Scientist: The target is a predicted SPP1 family phage head-tail adaptor from Sphingomonas, possibly just one domain. The site spans a short helix, several strands and a charged loop.

The target sequence is: MKPLSQPDLRHQLVALRATKVKDGKGGFTEQWTEIARPWAEVTGLGGRESVMNKVLEGVTVVRVRMWHRDDIDAPCRLRHGDRLFDIRSIDDPFGTRRELLIVADDQGTKAPR

The starting antibody Fv, numbered sequentially along each chain, is: VH: QVQLQQSDAELVKPGASVKISCKASGYTFTNFYMHWAKQKPEQGLEWIGYINPSKGKTKYNEKFKGKATLTADKSSSTAYMQLNSLTSEDSAVYFCKREAGGHWGQGTTLTVSS VL: DIQMTQSPASLSVSVGETVTITCRASENIGFGLAWYQQKQGKSPQLLVYAASKLEDGVPSRFSGSGSGTQYSLKINSLQSEDFGSYYCQHDIDMTLTFGGGTRLEIK

Co-folded model of the target and the binder:
Amino acid sequence: MKPLSQPDLRHQLVALRATKVKDGKGGFTEQWTEIARPWAEVTGLGGRESVMNKVLEGVTVVRVRMWHRDDIDAPCRLRHGDRLFDIRSIDDPFGTRRELLIVADDQGTKAPR
Amino acid sequence: QVQLQQSDAELVKPGASVKISCKASGYTFTNFYMHWAKQKPEQGLEWIGYINPSKGKTKYNEKFKGKATLTADKSSSTAYMQLNSLTSEDSAVYFCKREAGGHWGQGTTLTVSS
Amino acid sequence: DIQMTQSPASLSVSVGETVTITCRASENIGFGLAWYQQKQGKSPQLLVYAASKLEDGVPSRFSGSGSGTQYSLKINSLQSEDFGSYYCQHDIDMTLTFGGGTRLEIK
Repeated sequence: MKPLSQPDLRHQLVALRATKVKDGKGGFTEQWTEIARPWAEVTGLGGRESVMNKVLEGVTVVRVRMWHRDDIDAPCRLRHGDRLFDIRSIDDPFGTRRELLIVADDQGTKAPR
Repeated sequence: QVQLQQSDAELVKPGASVKISCKASGYTFTNFYMHWAKQKPEQGLEWIGYINPSKGKTKYNEKFKGKATLTADKSSSTAYMQLNSLTSEDSAVYFCKREAGGHWGQGTTLTVSS
Repeated sequence: DIQMTQSPASLSVSVGETVTITCRASENIGFGLAWYQQKQGKSPQLLVYAASKLEDGVPSRFSGSGSGTQYSLKINSLQSEDFGSYYCQHDIDMTLTFGGGTRLEIK
């Protein structure tokens, strides 16, 4: 896998973080707030054998690469167009704190509130 | 709602240091990167850098390395920018700006004068 | 570093006219360009992001276009509240890098 370069960053995503807000009945709801709009490379993984079961159930699985930042982590969601993705993994693929490598899917995501 | 309240204007002498504050309210301070920018009337806007208030990570425009130091205090929801070794070239309006949502502080005017 | 060259530096125009402001990047930044409006004594306000997408609440008389290295902001049928300064800005490298600005004044 080649190191990420600026021309690879063709998609702007919306990064979201949830907070719990009291619902007035002793419970909580989640509110999803936009925290950033990172530029990213987005690659579909639907041709990969390791995700075939998800693909057959209509789940979209993507690889997302962006410049390194430490405010986006596993509890965050990523929106791309009309699709909302849960983060399944985050990695620094070369150990250099230069980029993030994210695997995400839409298997059980809810629209932001 | 979301508010970024910056400290008052400063009049300082060359060679001094100043620390400009940006107090956040109406949102979870630690979820958002905070940016700082400089604006001289005739030179437009220059990006200084950012800080992650949760973890303290910073990135600086090379022009401002050694000039500016960004910090954050989670307990008071306040971001700070210290400017060192001031000269007349540092006279400007300085803004804090939250990463998302188009929220800027009102600006802090710094005047460096003998 | 990626330099942003904005033109014109100033414009004197009348209400009702159509205005075009341009911005050139020294390197290919794809769609990673935004446009801001700044009124005197106020902080900048986002108008356009991703080269052509309007921020919520921005009037449809504003439109952005371009990609690669050349970008434009167009204001159709200028209104009195549109006078002020305009800046292009890129964030492709996680910076907030601004152009030199365009001051839009009443003729």

Colleague: All structures and binding effects here come from prediction, not laboratory measurement.

Scientist: The first trial combines heavy Phe32His, heavy Tyr33Ser and light Met94Leu. What happens?

Colleague: It scores far below the start, with no reliable placement on the target. Originally, heavy Phe32 rests against target Thr33 and Ile35, light Met94 against target Trp67 and Arg69, and heavy Tyr33 hydrogen-bonds to target Asp70. Serine may be too small to replace that tyrosine.

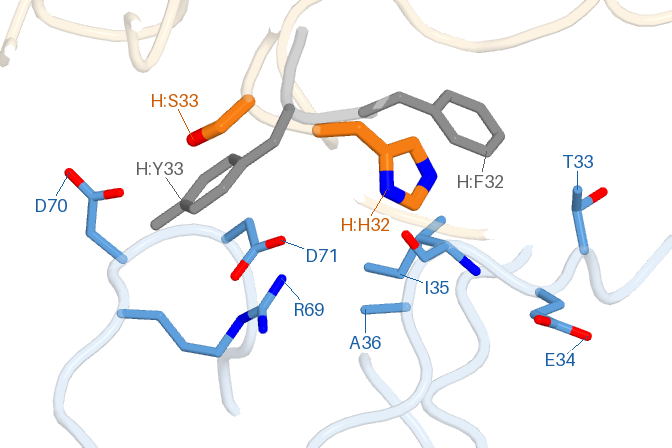
Heavy Tyr33Ser and Phe32His are overlaid on the earlier pose near target Ile35 and Asp70, with old side chains gray, new ones orange and target residues blue. These views use one predicted model apiece and draw its polar contacts as dashes; the text goes by what most predictions agree on, which may be fewer bonds.

Scientist: What about heavy Asn52Asp, heavy Ala100Gly and light Met94Ser?

Colleague: They are predicted to be severely damaging, leaving the docking uncertain. Heavy Asn52 hydrogen-bonds to target Asp70, which an aspartate might repel, and glycine removes the methyl group lying against target Glu34 and Ile35.

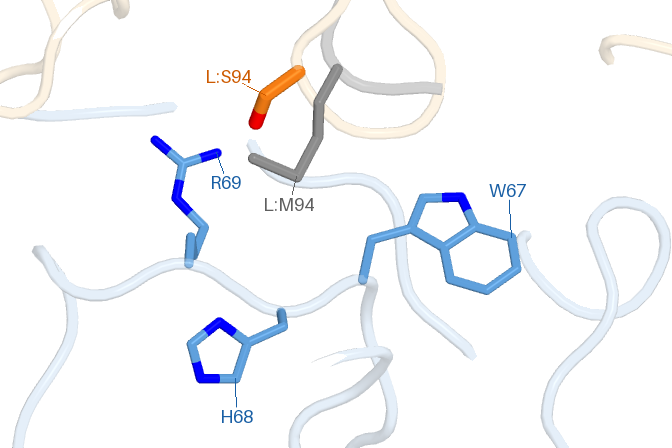
Light Met94Ser is overlaid on the earlier pose beside target Trp67 and Arg69.

Scientist: And heavy Thr28Glu, Phe32His and Tyr33Leu?

Colleague: This outperforms the start in silico, so all three mutations enter the running best. Heavy His32 keeps the contact with target Ile35, while heavy Leu33 touches only target Asp71. Heavy Tyr33's hydrogen bonds to target Asp70 disappear, but heavy Tyr50 now bonds to that residue's side chain and backbone, which may compensate. Heavy position 28 still only grazes target Thr19.

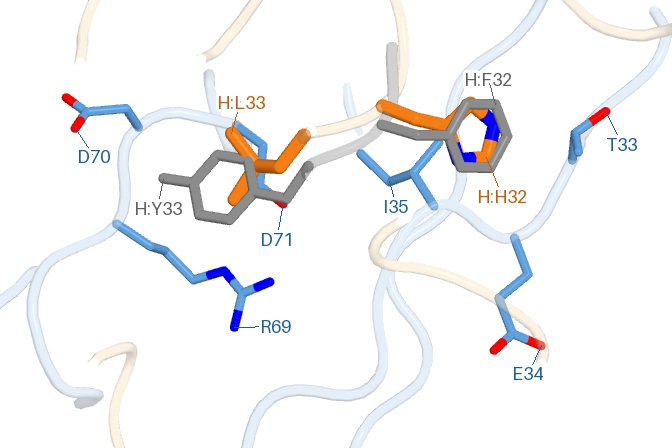
Heavy Tyr33Leu and Phe32His appear with target Ile35, Asp70 and Asp71.

Scientist: From there, heavy His32Phe, heavy Glu99Trp and light Phe31Lys?

Colleague: The variant scores far below the running best and has no dependable pose. In CDR-H3, tryptophan may be too bulky where heavy Glu99 touches target Ala36 and pairs with target Arg69. Lysine also removes the aromatic ring lying on target Trp39.

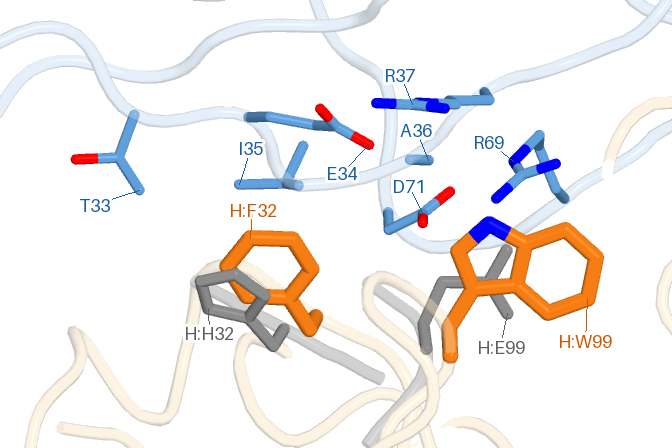
Heavy Glu99Trp and His32Phe are overlaid on the earlier pose near target Ile35, Ala36 and Arg69.

Scientist: How do heavy His32Trp, heavy Leu33Phe and light Ile92Val fare?

Colleague: They are computed to be strongly unfavorable, with no clear binding arrangement. Two larger rings may crowd CDR-H1 against target Ile35 and Asp71, while valine shortens a side chain that reaches target Leu9 and Trp39.

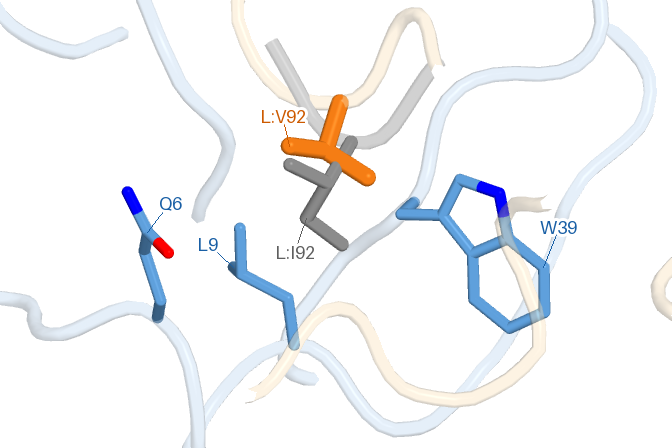
Light Ile92Val is overlaid on the earlier pose beside target Leu9 and Trp39.

Scientist: Take heavy His32Ile, Lys57Glu and Ala100Tyr.

Colleague: That design is predicted to bind worse. Heavy Ile32 still meets target Ile35, and heavy Tyr100 adds a hydrogen bond to target Glu34 and contacts with Ala36 and Arg37. But heavy Glu57 puts negative charge beside target Asp70, and heavy Tyr50 lets go of that aspartate, which may outweigh the gains.

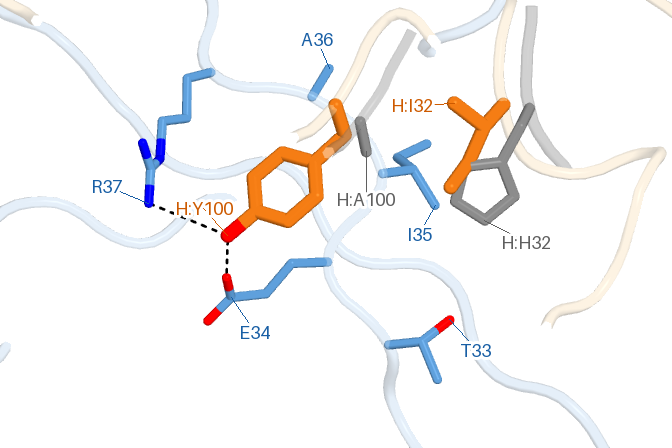
Heavy Ala100Tyr and His32Ile appear along target Glu34 to Arg37.

Scientist: What of heavy Glu28Thr, heavy Tyr50Trp and light Tyr49Phe?

Colleague: The combination underperforms in silico. Heavy position 28 and light position 49 remain marginal contacts. The clearest change is at heavy position 50, where tryptophan lacks the hydroxyl and loses hold of target Asp70, although heavy Asn52 and Lys55 gain bonds to it.

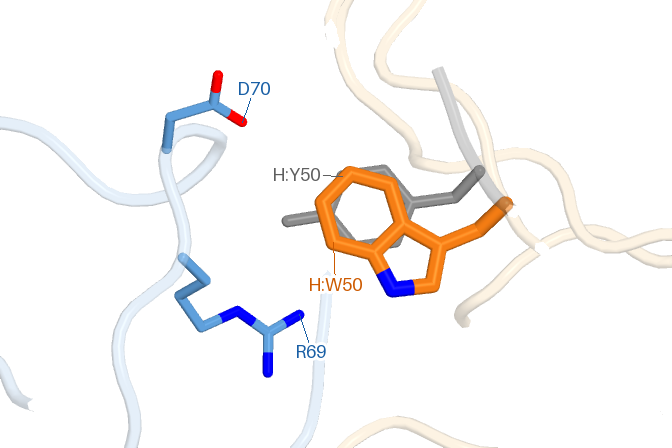
Heavy Tyr50Trp is shown with target Arg69 and Asp70.

Scientist: Suppose we make heavy Tyr50Ile, Asn52Leu and Lys57Ser.

Colleague: They are predicted to be tolerated, about level with the running best, which stays. Heavy Ile50 also loses target Asp70, but heavy Ser57 hydrogen-bonds to it and heavy Leu52 lies against both Asp70 and Asp71. A positive charge near target Arg97 goes too. These changes may offset the tyrosine's loss.

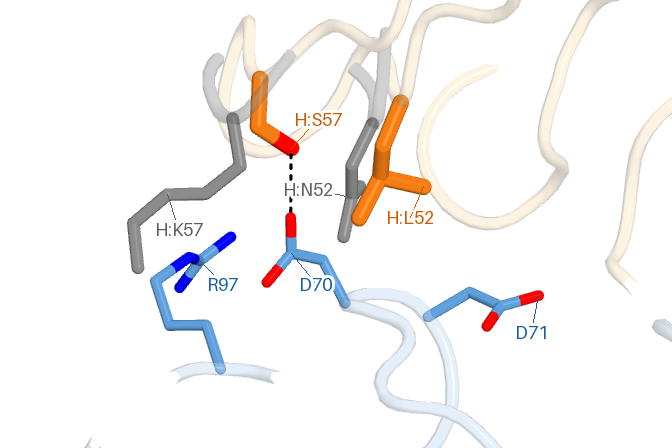
Heavy Asn52Leu and Lys57Ser appear with target Asp70, Asp71 and Arg97.

Scientist: And heavy His32Phe with light Phe31Asn and Asp93Phe?

Colleague: This scores below the running best, and the antibody shifts. Heavy Phe32 keeps target Ile35, and light Phe93 touches target Arg98 as well as Trp67. However, light Asn31 only brushes target Trp39, and heavy Glu99 loses target Ala36 and Arg69. The new contacts apparently fail to compensate.

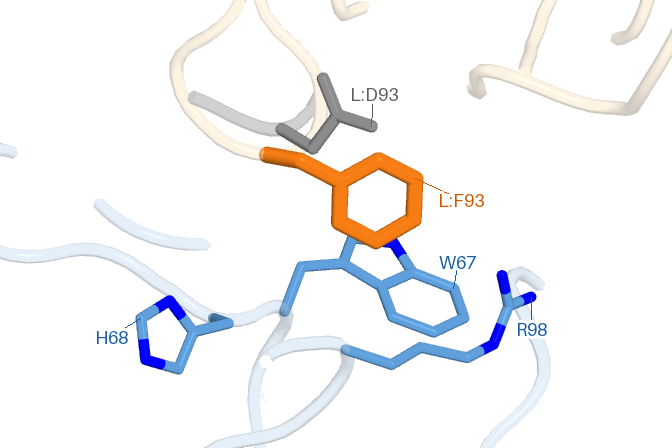
Light Asp93Phe is shown near target Trp67 and Arg98, with the old binder overlaid on the new pose.

Scientist: How about heavy Asn52Arg, heavy Thr58Gln and light Asp93Trp?

Colleague: It is predicted to bind much worse. Heavy Arg52 gains a salt bridge with target Asp73 but approaches the like-charged target Arg17. Heavy Gln58 makes no lasting contact, and light Trp93 stays on target Trp67. Hydrogen bonds from light Asp91 to target Trp39 and from heavy Tyr50 to the target Asp70 backbone vanish, suggesting that the larger side chains disturb the fit.

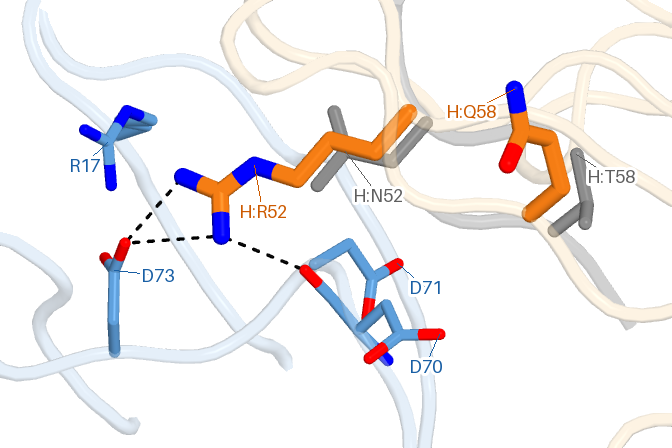
Heavy Asn52Arg and Thr58Gln appear with target Arg17, Asp70 and Asp73.

Scientist: What follows from heavy Asn31Leu, heavy Leu33Asn and light Asp91Val?

Colleague: The set is computed to be highly unfavorable, and its placement is unresolved. Valine cannot keep light Asp91's side-chain hydrogen bond to target Trp39. The heavy mutations swap polar and nonpolar character beside target Arg17 and Asp71, and either could contribute.

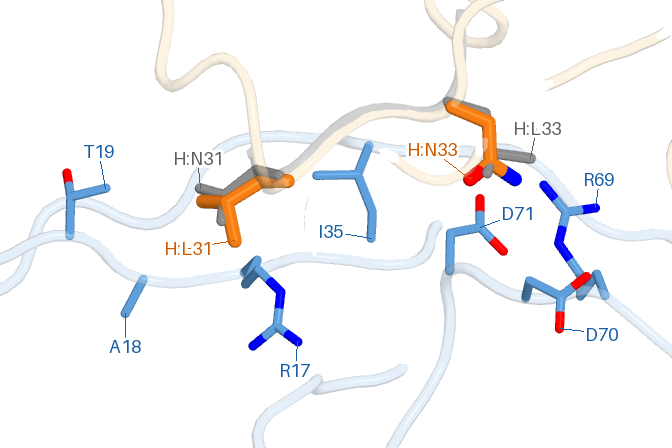
Heavy Asn31Leu and Leu33Asn are overlaid on the earlier pose near target Arg17 and Asp71.

Scientist: Consider heavy Leu33Ala, heavy Ala100Val and light Asp93Glu.

Colleague: These underperform badly in silico, without a convincing pose. Alanine may not reach target Asp71, and branched valine may fit poorly against target Glu34 and Ile35. The light mutation merely lengthens the acid beside target Trp67.

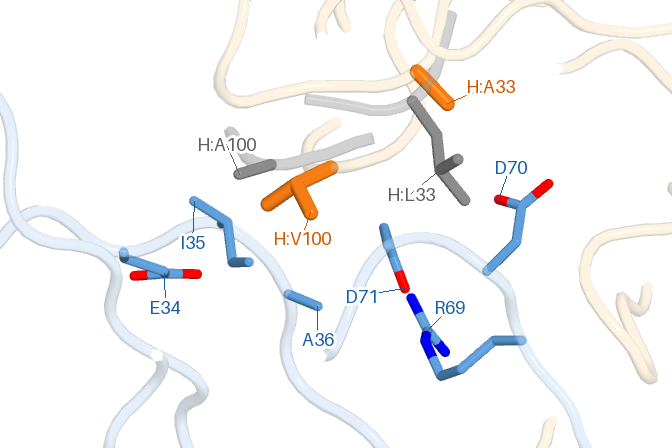
Heavy Ala100Val and Leu33Ala are shown near target Glu34, Ile35 and Asp71.

Scientist: And heavy Leu33Pro with light Ile92Gly and Met94Glu?

Colleague: They are predicted to be very damaging, and no trustworthy complex emerges. Proline may distort CDR-H1, and glycine removes the hydrophobic side chain against target Leu9 and Trp39. Glutamate could in principle pair with target Arg69, but nothing here shows that.

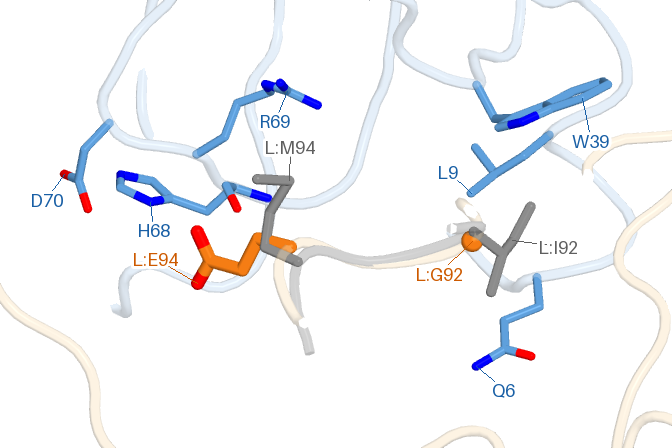
Light Ile92Gly and Met94Glu are overlaid on the earlier pose near target Leu9, Trp39 and Arg69.

Scientist: What about heavy Asn52Leu, heavy Glu99Gln and light Met94Ser?

Colleague: This is predicted to be advantageous, and all three join the running best. Heavy Leu52 trades a hydrogen bond to the target Asp70 backbone for packing against Asp70 and Asp71. Heavy Gln99 keeps target Ala36 and gives up the Arg69 salt bridge, but also sheds a like charge near Asp71. Light Ser94 still touches target Arg69. Meanwhile, heavy Asn31 gains a hydrogen bond to target Arg17, and heavy Lys55 a salt bridge with target Asp73. No single mutation can take the credit.

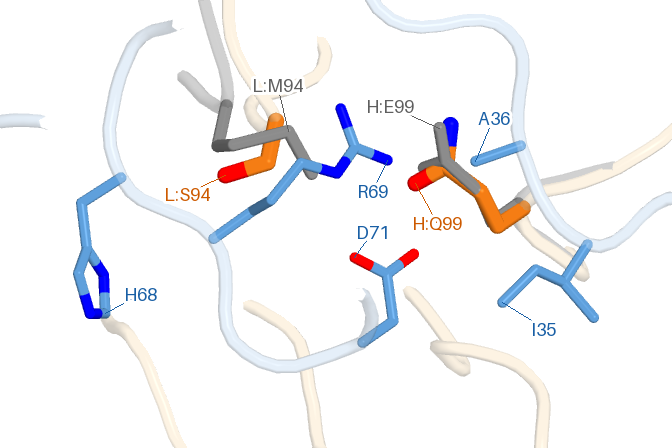
Heavy Glu99Gln and light Met94Ser appear with target Ala36, Arg69 and Asp71.

Scientist: On that design, heavy Leu33Pro, heavy Gln99Arg and light Phe31Lys?

Colleague: The result scores far below the running best, with uncertain docking. Arginine might be repelled by target Arg69, proline replaces the leucine on target Asp71, and lysine again takes the ring off target Trp39.

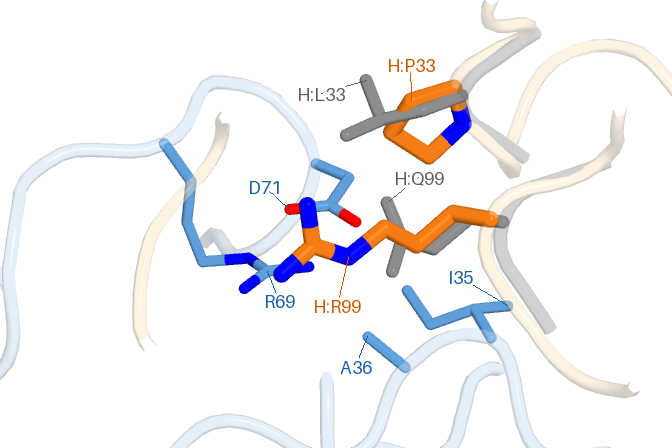
Heavy Gln99Arg and Leu33Pro are overlaid on the earlier pose near target Arg69 and Asp71.

Scientist: And heavy Tyr50Arg with light Asn28Arg and Ser94Ala?

Colleague: That is computed to be unfavorable. Light Arg28 and Ala94 preserve the contacts with target Pro7 and Arg69, respectively. Heavy Arg50, despite its complementary charge, drops the tyrosine's bonds to target Asp70 and only skims His68 and Arg69, the likeliest cause.

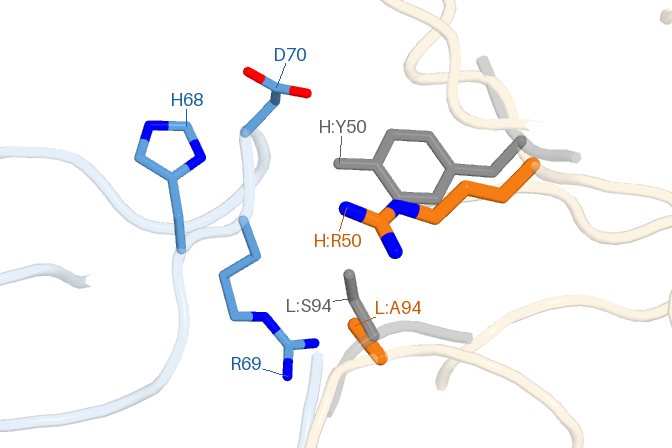
Heavy Tyr50Arg and light Ser94Ala appear with target His68, Arg69 and Asp70.

Scientist: Which design is best overall?

Colleague: The one carrying heavy Thr28Glu, Phe32His, Tyr33Leu, Asn52Leu and Glu99Gln with light Met94Ser. It is predicted to bind better than the start, with a confidently modelled interface.

Its sequence is: VH: QVQLQQSDAELVKPGASVKISCKASGYEFTNHLMHWAKQKPEQGLEWIGYILPSKGKTKYNEKFKGKATLTADKSSSTAYMQLNSLTSEDSAVYFCKRQAGGHWGQGTTLTVSS VL: DIQMTQSPASLSVSVGETVTITCRASENIGFGLAWYQQKQGKSPQLLVYAASKLEDGVPSRFSGSGSGTQYSLKINSLQSEDFGSYYCQHDIDSTLTFGGGTRLEIK

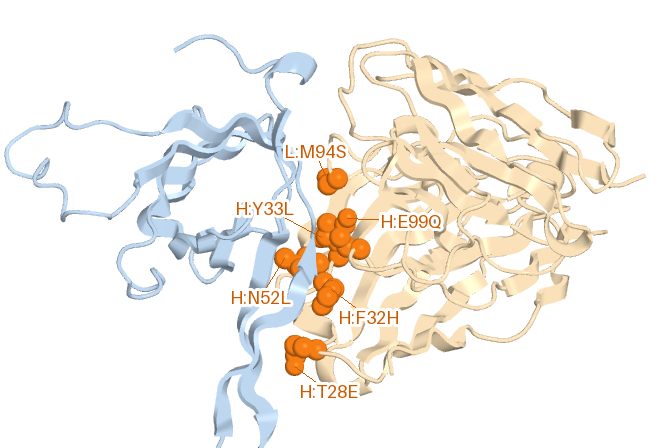
The whole final complex shows the target in pale blue, the binder in pale orange and side chains differing from the start as orange spheres.

Scientist: So what does this target want from a binder?

Colleague: Around target Asp70 and Asp71, the predictions favor a hydrogen-bond donor such as heavy Tyr50, leucines at heavy 33 and 52, and neutral glutamine at heavy 99, with heavy Lys55 reaching target Asp73. At target Trp39, they favor an aromatic ring at light 31, a hydrophobic side chain at light 92 and a hydrogen-bond acceptor at light 91. Heavy His32 and Ala100 cover target Ile35, and polar heavy Asn31 meets target Arg17.

Because mutations come in groups, the warnings are inferences. The predictions argue against adding acids beside target Asp70, placing tiny residues or proline at heavy 33, putting tryptophan or arginine at heavy 99, and stripping contacts from target Trp39.